# Substitutions in a minibinder against an S9 peptidase domain

The site posed a mixed chemical problem: a binder had to cover nonpolar side chains, satisfy the backbone hydrogen bonds of a strand edge and accommodate nearby charges. The target was a peptidase S9 prolyl oligopeptidase catalytic domain-containing protein from Alteromonadales.

Target sequence: MYVVGASYGGYAAAMAAVKTPDLFRCAVSFAGVSDLRNIVFKSRYYTNKKFVEHQMGKDVDNLIARSPFYQAKRINIPMLLLHGASDTVVNVRQSQRFYQKLLDLNKPVEYIELADGDHYLSIQRNRHKAFTAIDEFFKQHLVSPK

Starting 66-residue minibinder: SEEEEELTKLAKELMKEMKKEEKKLKKLLKKYEKKLKDDDDDDDDAKELASFIAAFFFSVLAIIPP

Predicted structure:
């Protein structure tokens, strides 16, 4: 089986690779979140960071546990990550950091950053590049050991 | 074939489970948004998280059997 998703679906595809590595031959994440702790606890709450962390310590741990970034060592299937460079919904660093983490762990990963790309693939050239890359990625992984 | 039917059934069950987990995550993030709003100093962070939740969960997910 393959899994592919966009936005929440991109997050879910990455978590499928973490939780059920034996069921999927590969996974594709477009504009996904890898680090929920970073989504919730951005620098904008810096003035109250210490107080919020004190009250929300268990919630921080819960977000870490639900984030593919901190579970990346459990991923053993090929991953394709795609992200728009100008995505204002999910910052491109979510995929950039996840890509680097998987590379550092020697995991099979490919990353495509779409120039001027948004969250919705509004630019036709970016849509063409993204779907072409996904198609080629799936063709590369048609053979299943099971 | 019988194998394709079994994999299709498994894919449907996994999709159902992933949609269930989506609802749980959305509820969790809304809980954190509320906690940030209750802190007088975090109103902008709560507003940003609310905007993220609204856009992030309009998504596409597919499980493709062989």
């Amino acid at each position: 089986m393959y899994v592919v998703g966009a936005s929440y679906g991109g997050y879910a595809a990455a978590m499928a690779a973490v939780k059920t590595p034996d069921l999927f031959r590969c996974a594709v994440s477009f504009a996904g979140v890898s680090d929920l702790r970073n989504i919730v606890f951005k620098s904008r709450y810096y003035t109250n960071k210490k107080f919020v962390e004190h009250q929300m310590g268990k919630d921080v741990d819960n977000l870490i546990a639900r984030s593919p970034f901190y579970q990346a060592k459990r991923i053993n299937i090929p991953m394709l990550l795609l992200h728009g460079a100008s995505d204002t919904v999910v910052n491109v660093r979510q995929s950039q950091r996840f890509y680097q983490k998987l590379l550092d762990l020697n995991k099979p990963v490919e990353y495509i950053e779409l120039a001027d790309g948004d969250h919705y693939l509004s630019i036709q050239r970016n849509r063409h590049k993204a779907f072409t890359a996904i198609d080629e990625f799936f063709k590369q992984h048609l053979v299943s050991p099971k | 074939s019988e194998e394709e039917e079994e994999l299709t059934k498994l894919a449907k069950e996994l999709m159902k489970e992933m949609k269930k987990e989506e609802k749980k995550l959305k509820k969790l993030l809304k809980k954190y948004e509320k906690k940030l709003k209750d802190d007088d100093d975090d109103d902008d962070d709560a507003k940003e998280l609310a905007s993220f939740i609204a856009a992030f969960f309009f998504s596409v997910l597919a499980i493709i059997p062989p």

The binder met the target with two helices and a strand. Each trial made substitutions in the incumbent, the best design up to that point. All structures and effects on binding came from computation rather than experiment.

## 1. E22Y, I63P

Of the incumbent and the E22Y/I63P variant, the better predicted binder was by far the incumbent. Binder Glu22 had hydrogen-bonded to target Tyr8, and binder Ile63 had rested against target Met1, Val3 and Phe24. The variant could not be placed reliably, possibly because proline distorted the pairing strand.

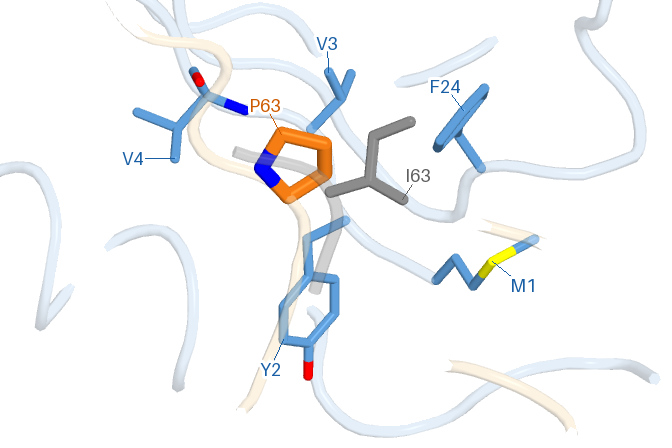
I63P overlaid on the earlier pose near target Met1, Val3 and Phe24, with the old side chain gray, the new one orange and target residues blue. Only one of the repeated predictions is pictured each time, with dashes for its possible hydrogen bonds; the text follows the consensus of the predictions, so the two can differ.

## 2. L25F, F52M, A55G

Checked in silico, L25F/F52M/A55G looked like a large downgrade. Binder Leu25 had contacted target Tyr8, Tyr11 and Leu36, while binder Phe52 and Ala55 had covered target Val33, Ile39 and Val89. No dependable complex emerged; reshaped packing or a glycine-loosened helix could have been responsible.

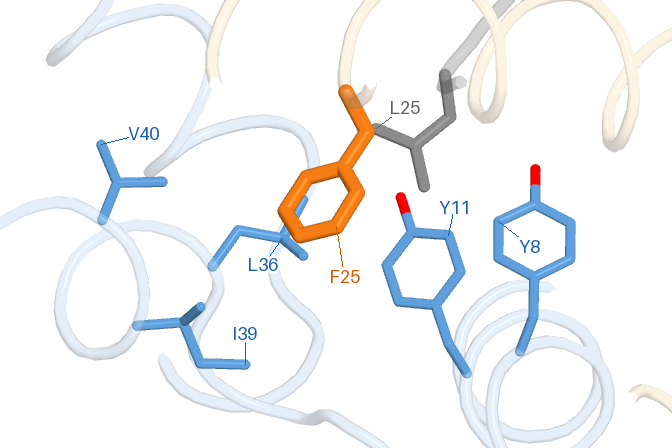
L25F beside target Tyr8, Tyr11 and Leu36.

## 3. D42E, F52Y, L61N

With D42E/F52Y/L61N, predicted binding fell sharply. Binder Asp42 had been peripheral, but Phe52 had lain against target Val33 and Ile39, and binder Leu61 against target Gly9 and Ala12. Polar groups probably suited these nonpolar patches poorly, although the new geometry was uncertain.

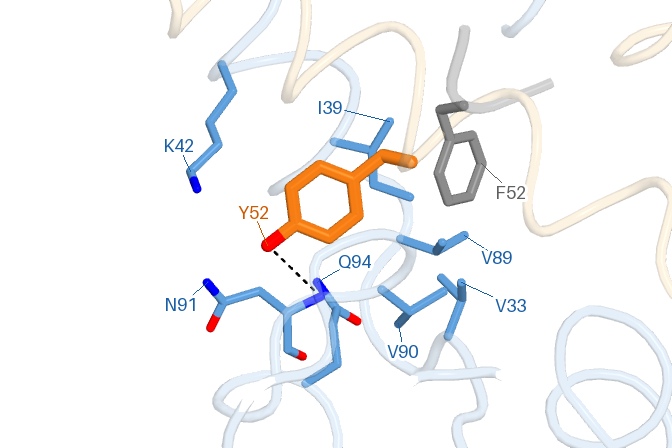
F52Y near target Val33, Ile39 and Val89.

## 4. E48Q, L49V

E48Q/L49V was likely a major setback, according to the prediction. In the binder's second helix, glutamine removed the charge that had paired with target Lys42, while Leu49 had only grazed target Ile39 and Val40. Without a trustworthy pose, the cause remained open.

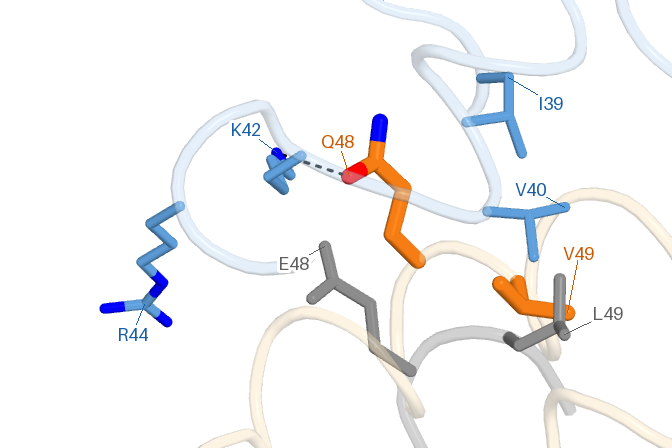
E48Q and L49V near target Ile39, Val40 and Lys42.

## 5. D42R, D45Q, I64E

Variant D42R/D45Q/I64E was modelled as a severely compromised binder. Both binder aspartates had been marginal, whereas Ile64 had paired with the backbone of target Tyr2 and contacted target Tyr2 and Phe138. Burying a carboxylate there was plausibly costly, but no reliable structure resulted.

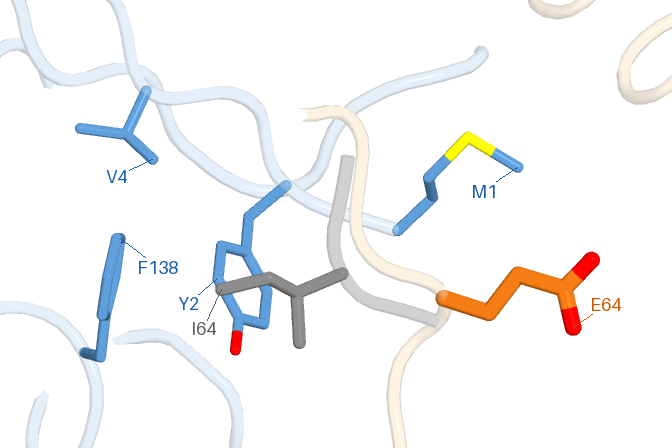
I64E beside target Tyr2 and Phe138.

## 6. E21D, L28I, A62K

Between the incumbent and E21D/L28I/A62K, the prediction strongly favored the incumbent. Binder Leu28 had leaned on target Arg66, which binder Glu21 only brushed, and binder Ala62 had paired with the backbone of target Val4. The variant's placement was unresolved; aspartate and β-branched isoleucine may have weakened the first helix.

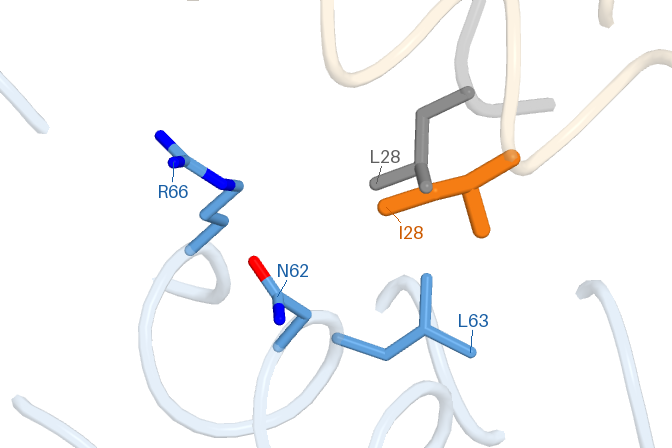
L28I near target Asn62, Leu63 and Arg66.

## 7. D45N, F52N

In silico, D45N/F52N looked like a downgrade. Binder Asn45 settled against target Arg44, but binder Asn52 abandoned target Val33 and Ile39 and only skimmed Thr88 and Val89. Losing the ring's nonpolar coverage probably outweighed gains elsewhere.

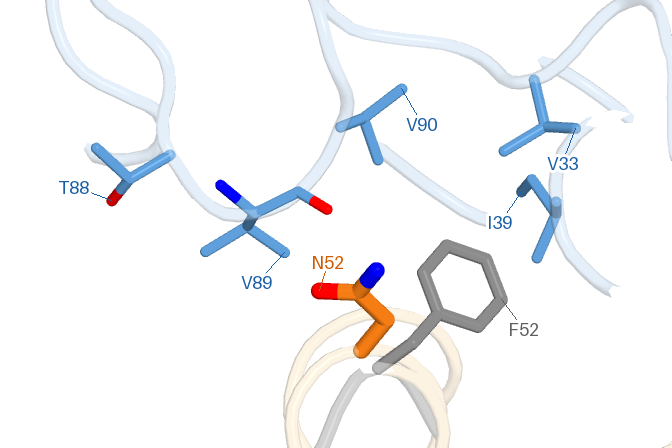
F52N among target Val33, Ile39, Thr88 and Val89.

## 8. F57M, F58Y

Computed binding went down with F57M/F58Y. Binder Phe57 had contacted target Tyr8 and binder Phe58 had grazed target Ser7; neither replacement held a steady contact. Binder Ala55 also lost target Val89, and binder Phe56 lost target Ser7, suggesting a disturbed helix end.

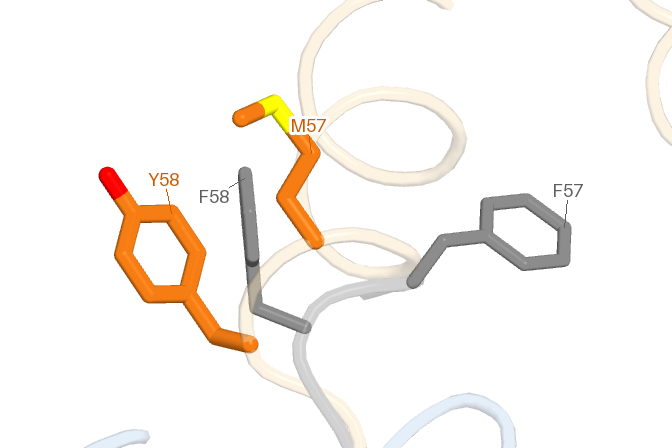
F57M and F58Y, with the old binder overlaid on the new pose and no target residue close enough to draw.

## 9. Y32I, S59Q

Y32I/S59Q was likely a wash for predicted binding. Binder position 32 gave up target Val40 and its hydrogen bond to Asp59 but reached Met56. Binder Gln59 kept target Ser7 and lost Tyr8. Added packing by binder Leu28 may have compensated, and the incumbent was retained.

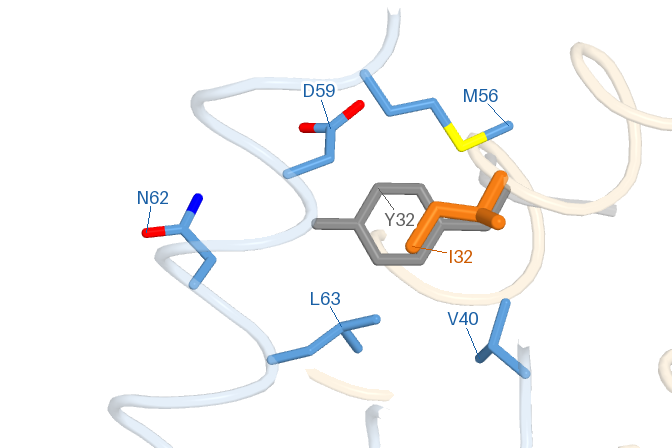
Y32I near target Val40, Met56, Asp59 and Leu63.

## 10. L14S, L29A, L61A

Variant L14S/L29A/L61A behaved computationally as a compromised binder. Binder Leu14 and Leu29 had made only light contact, while shortening Leu61 kept target Gly9 but lost Ala12. Reduced nonpolar burial was a possible cause, as was binder Lys24 approaching the like-charged target Arg66.

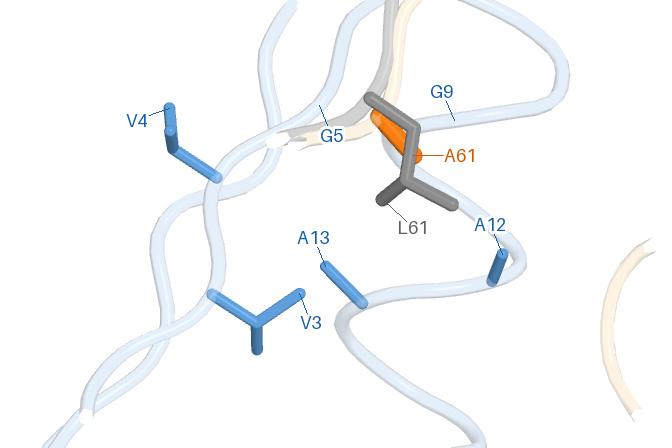
L61A near target Gly9, Ala12 and Ala13.

## 11. E22D, L29V, I64M

Against E22D/L29V/I64M, the incumbent was much the better predicted binder. Binder Glu22 had engaged target Tyr8, binder Leu29 had been marginal, and binder Ile64 had contacted target Tyr2 and Phe138. No convincing pose formed, and these contacts did not explain so large a loss from conservative substitutions.

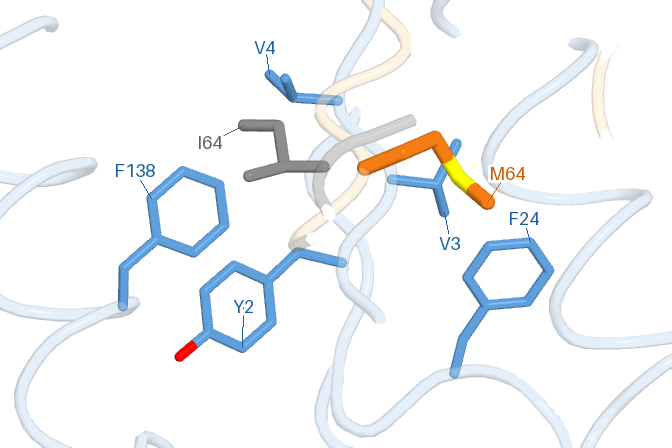
I64M overlaid on the earlier pose near target Tyr2 and Phe138.

## 12. Y32H, I63T, I64E

Evaluated in silico, Y32H/I63T/I64E looked like a steep downgrade. Binder Tyr32 had contacted target Val40, Asp59 and Leu63, and the binder's isoleucines had met target residues including Phe24 and Phe138. Greater polarity presumably disfavored burial, though the variant could not be positioned with confidence.

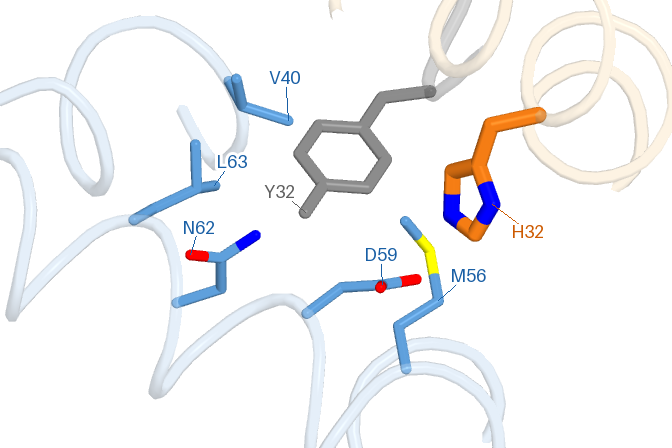
Y32H overlaid on the earlier pose near target Val40, Asp59 and Leu63.

## 13. E22F, D39P, E48Q

With E22F/D39P/E48Q, expected binding dropped greatly. Binder Asp39 had scarcely reached target Phe51, but binder Glu22 and Glu48 had made polar contacts with target Tyr8 and Lys42, respectively. Disrupting these may have mattered; no dependable pose was available to check.

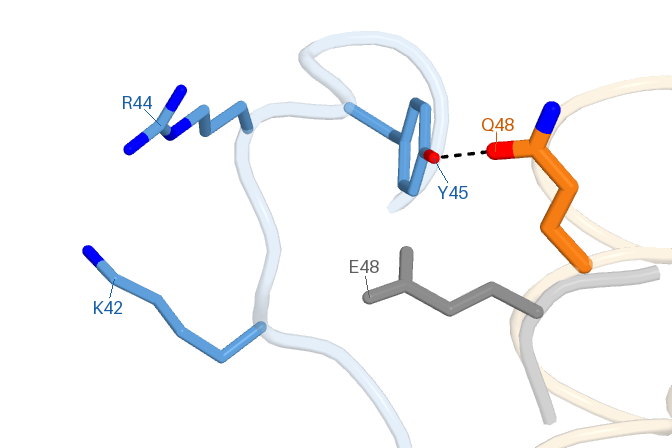
E48Q near target Lys42, Arg44 and Tyr45.

## 14. L10I, Y32F, S59G

L10I/Y32F/S59G was a likely improvement in predicted binding and became the incumbent. Lacking the hydroxyl, binder Phe32 lost the hydrogen bond to target Asp59 but added target Phe41, Met56 and Val60 to its packing. Binder Ile10 and Gly59 touched the target more lightly than their predecessors. Broader ring burial was a plausible explanation, although no substitution was isolated.

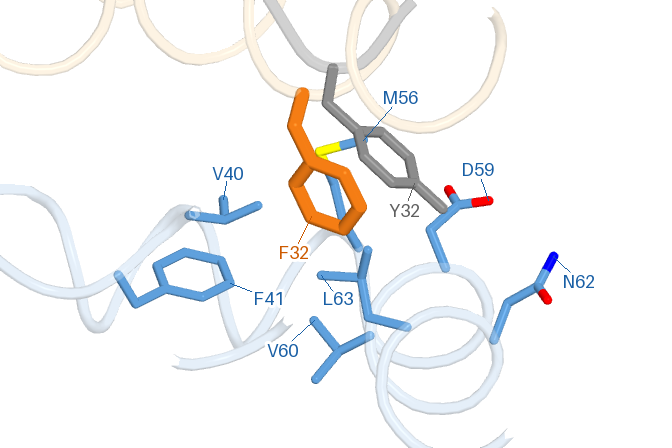
Y32F among target Val40, Phe41, Met56, Asp59, Val60 and Leu63.

## 15. L7Q, D41E, A55E

Variant L7Q/D41E/A55E was modelled as a badly compromised binder. Binder Leu7 and Asp41 had been peripheral, whereas Ala55 had sat against target Val89. A larger, charged side chain might have fitted poorly there, but the new arrangement was undetermined.

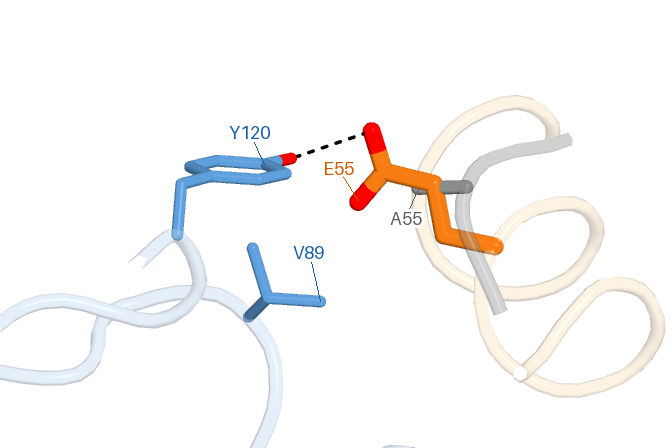
A55E near target Val89 and Tyr120.

## 16. L36F, D45K

Of the incumbent and L36F/D45K, the better predicted binder was the variant, which was carried forward. Binder Phe36 kept target Val52 and added Val40 and Phe41. Binder Asp45 had hardly touched the target, whereas Lys45 hydrogen-bonded to the backbone of target Ile39 and Val40. Both the larger ring and lysine's long reach as a donor could have helped.

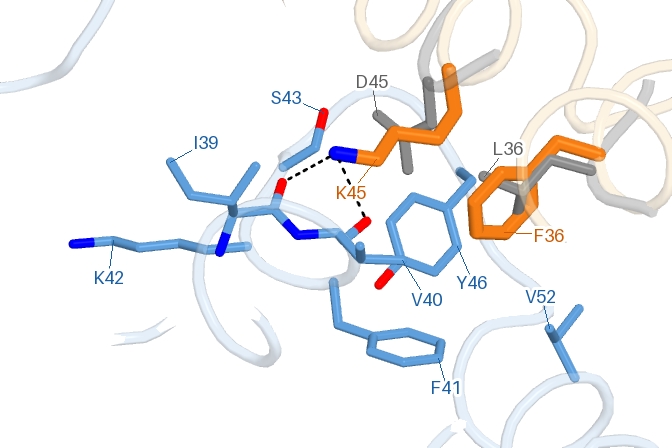
D45K and L36F near target Ile39, Val40, Phe41 and Val52.

## 17. F36Y, V60W, A62R

Checked in silico, F36Y/V60W/A62R looked like an upgrade and replaced the incumbent. Binder Tyr36 traded packing on target Val40 and Phe41 for a hydrogen bond to the Val40 backbone. Binder Trp60 added packing along target Val4, Gly5 and Ala6, and both it and binder Arg62 preserved strand pairing. The gain may have come from the hydroxyl, the indole or both.

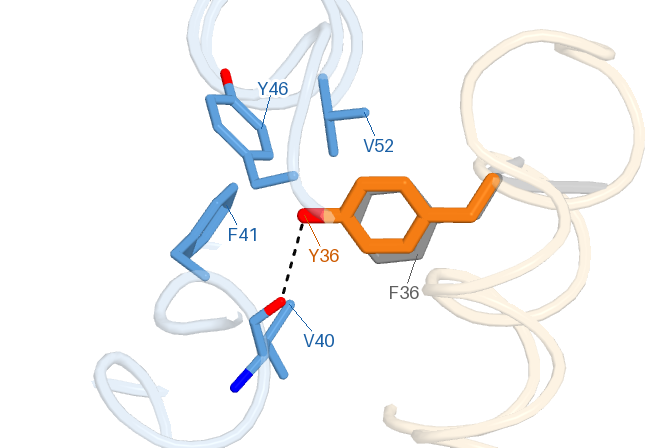
F36Y near target Val40, Phe41 and Val52.

## 18. L7Q, D41E, P66N

Predicted binding stayed about level with L7Q/D41E/P66N, so the incumbent remained. Binder Gln7 rested against target Met1, binder Asn66 replaced packing on that residue with a hydrogen bond to its backbone, and binder Glu41 stayed peripheral. Tolerance of L7Q and D41E here, albeit in a different background, implicated A55E in trial 15.

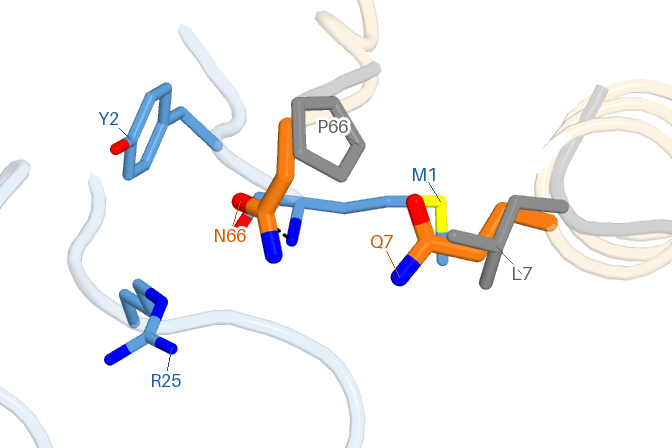
P66N and L7Q near target Met1, Tyr2 and Arg25.

## 19. L25P, F56Y, F57A

L25P/F56Y/F57A was computed to be a severe setback. Binder Leu25 had contacted target Tyr11 and Leu36, while binder Phe56 and Phe57 had both met target Tyr8. No credible complex remained, perhaps because proline disrupted the first helix while the aromatic packing was also altered.

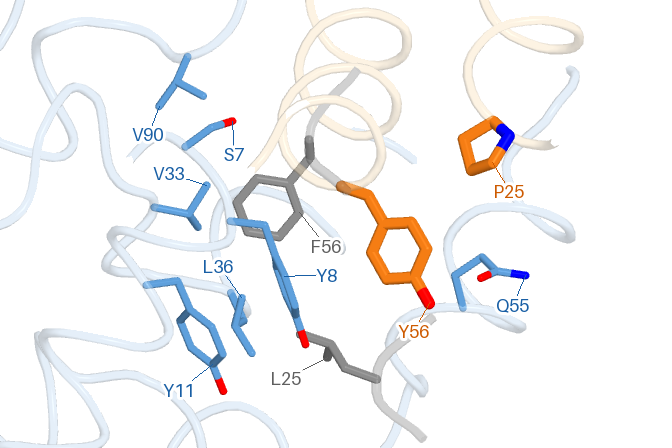
F56Y and L25P near target Ser7, Tyr8, Tyr11 and Leu36.

## Final design and target preferences

The best design came from trial 17 and was predicted to bind far better than the start. It carried L10I, Y32F, L36Y, D45K, S59G, V60W and A62R.

Final sequence: SEEEEELTKIAKELMKEMKKEEKKLKKLLKKFEKKYKDDDDDDDKAKELASFIAAFFFGWLRIIPP

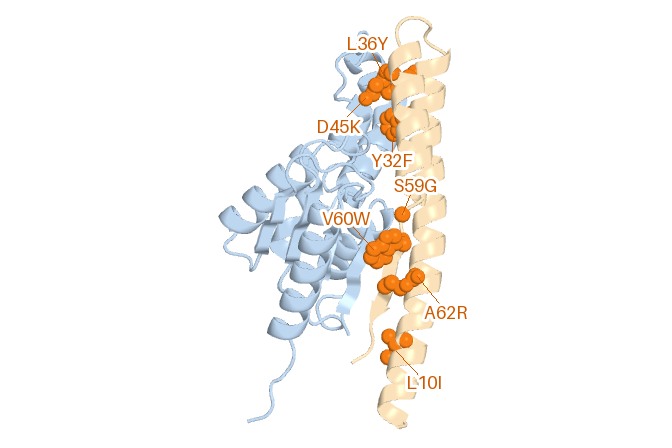
The final complex, with the target pale blue, the binder pale orange and side chains differing from the start shown as orange spheres.

The predictions favored a binder strand whose positions 60, 62 and 64 paired with the backbone of target Ala6, Val4 and Tyr2. Tryptophan at 60 and aliphatic residues at 61, 63 and 64 supplied its packing, while 62 accepted arginine.

On the binder's helices, they favored leucine at 25 and phenylalanine at 52, 56 and 57 over the patch around target Tyr8, Tyr11, Val33 and Ile39, with a small alanine at binder position 55. Around target Val40, the preferred binder residues were a nonpolar ring at 32 and side chains able to donate hydrogen bonds to the target backbone, Tyr36 and Lys45.

Because substitutions came in groups, these preferences remained inferences. On that basis, the predictions favored keeping binder Glu22 and Glu48, and avoiding proline within the first helix or strand, charge at 55, and polar replacements at 52, 61, 63 and 64.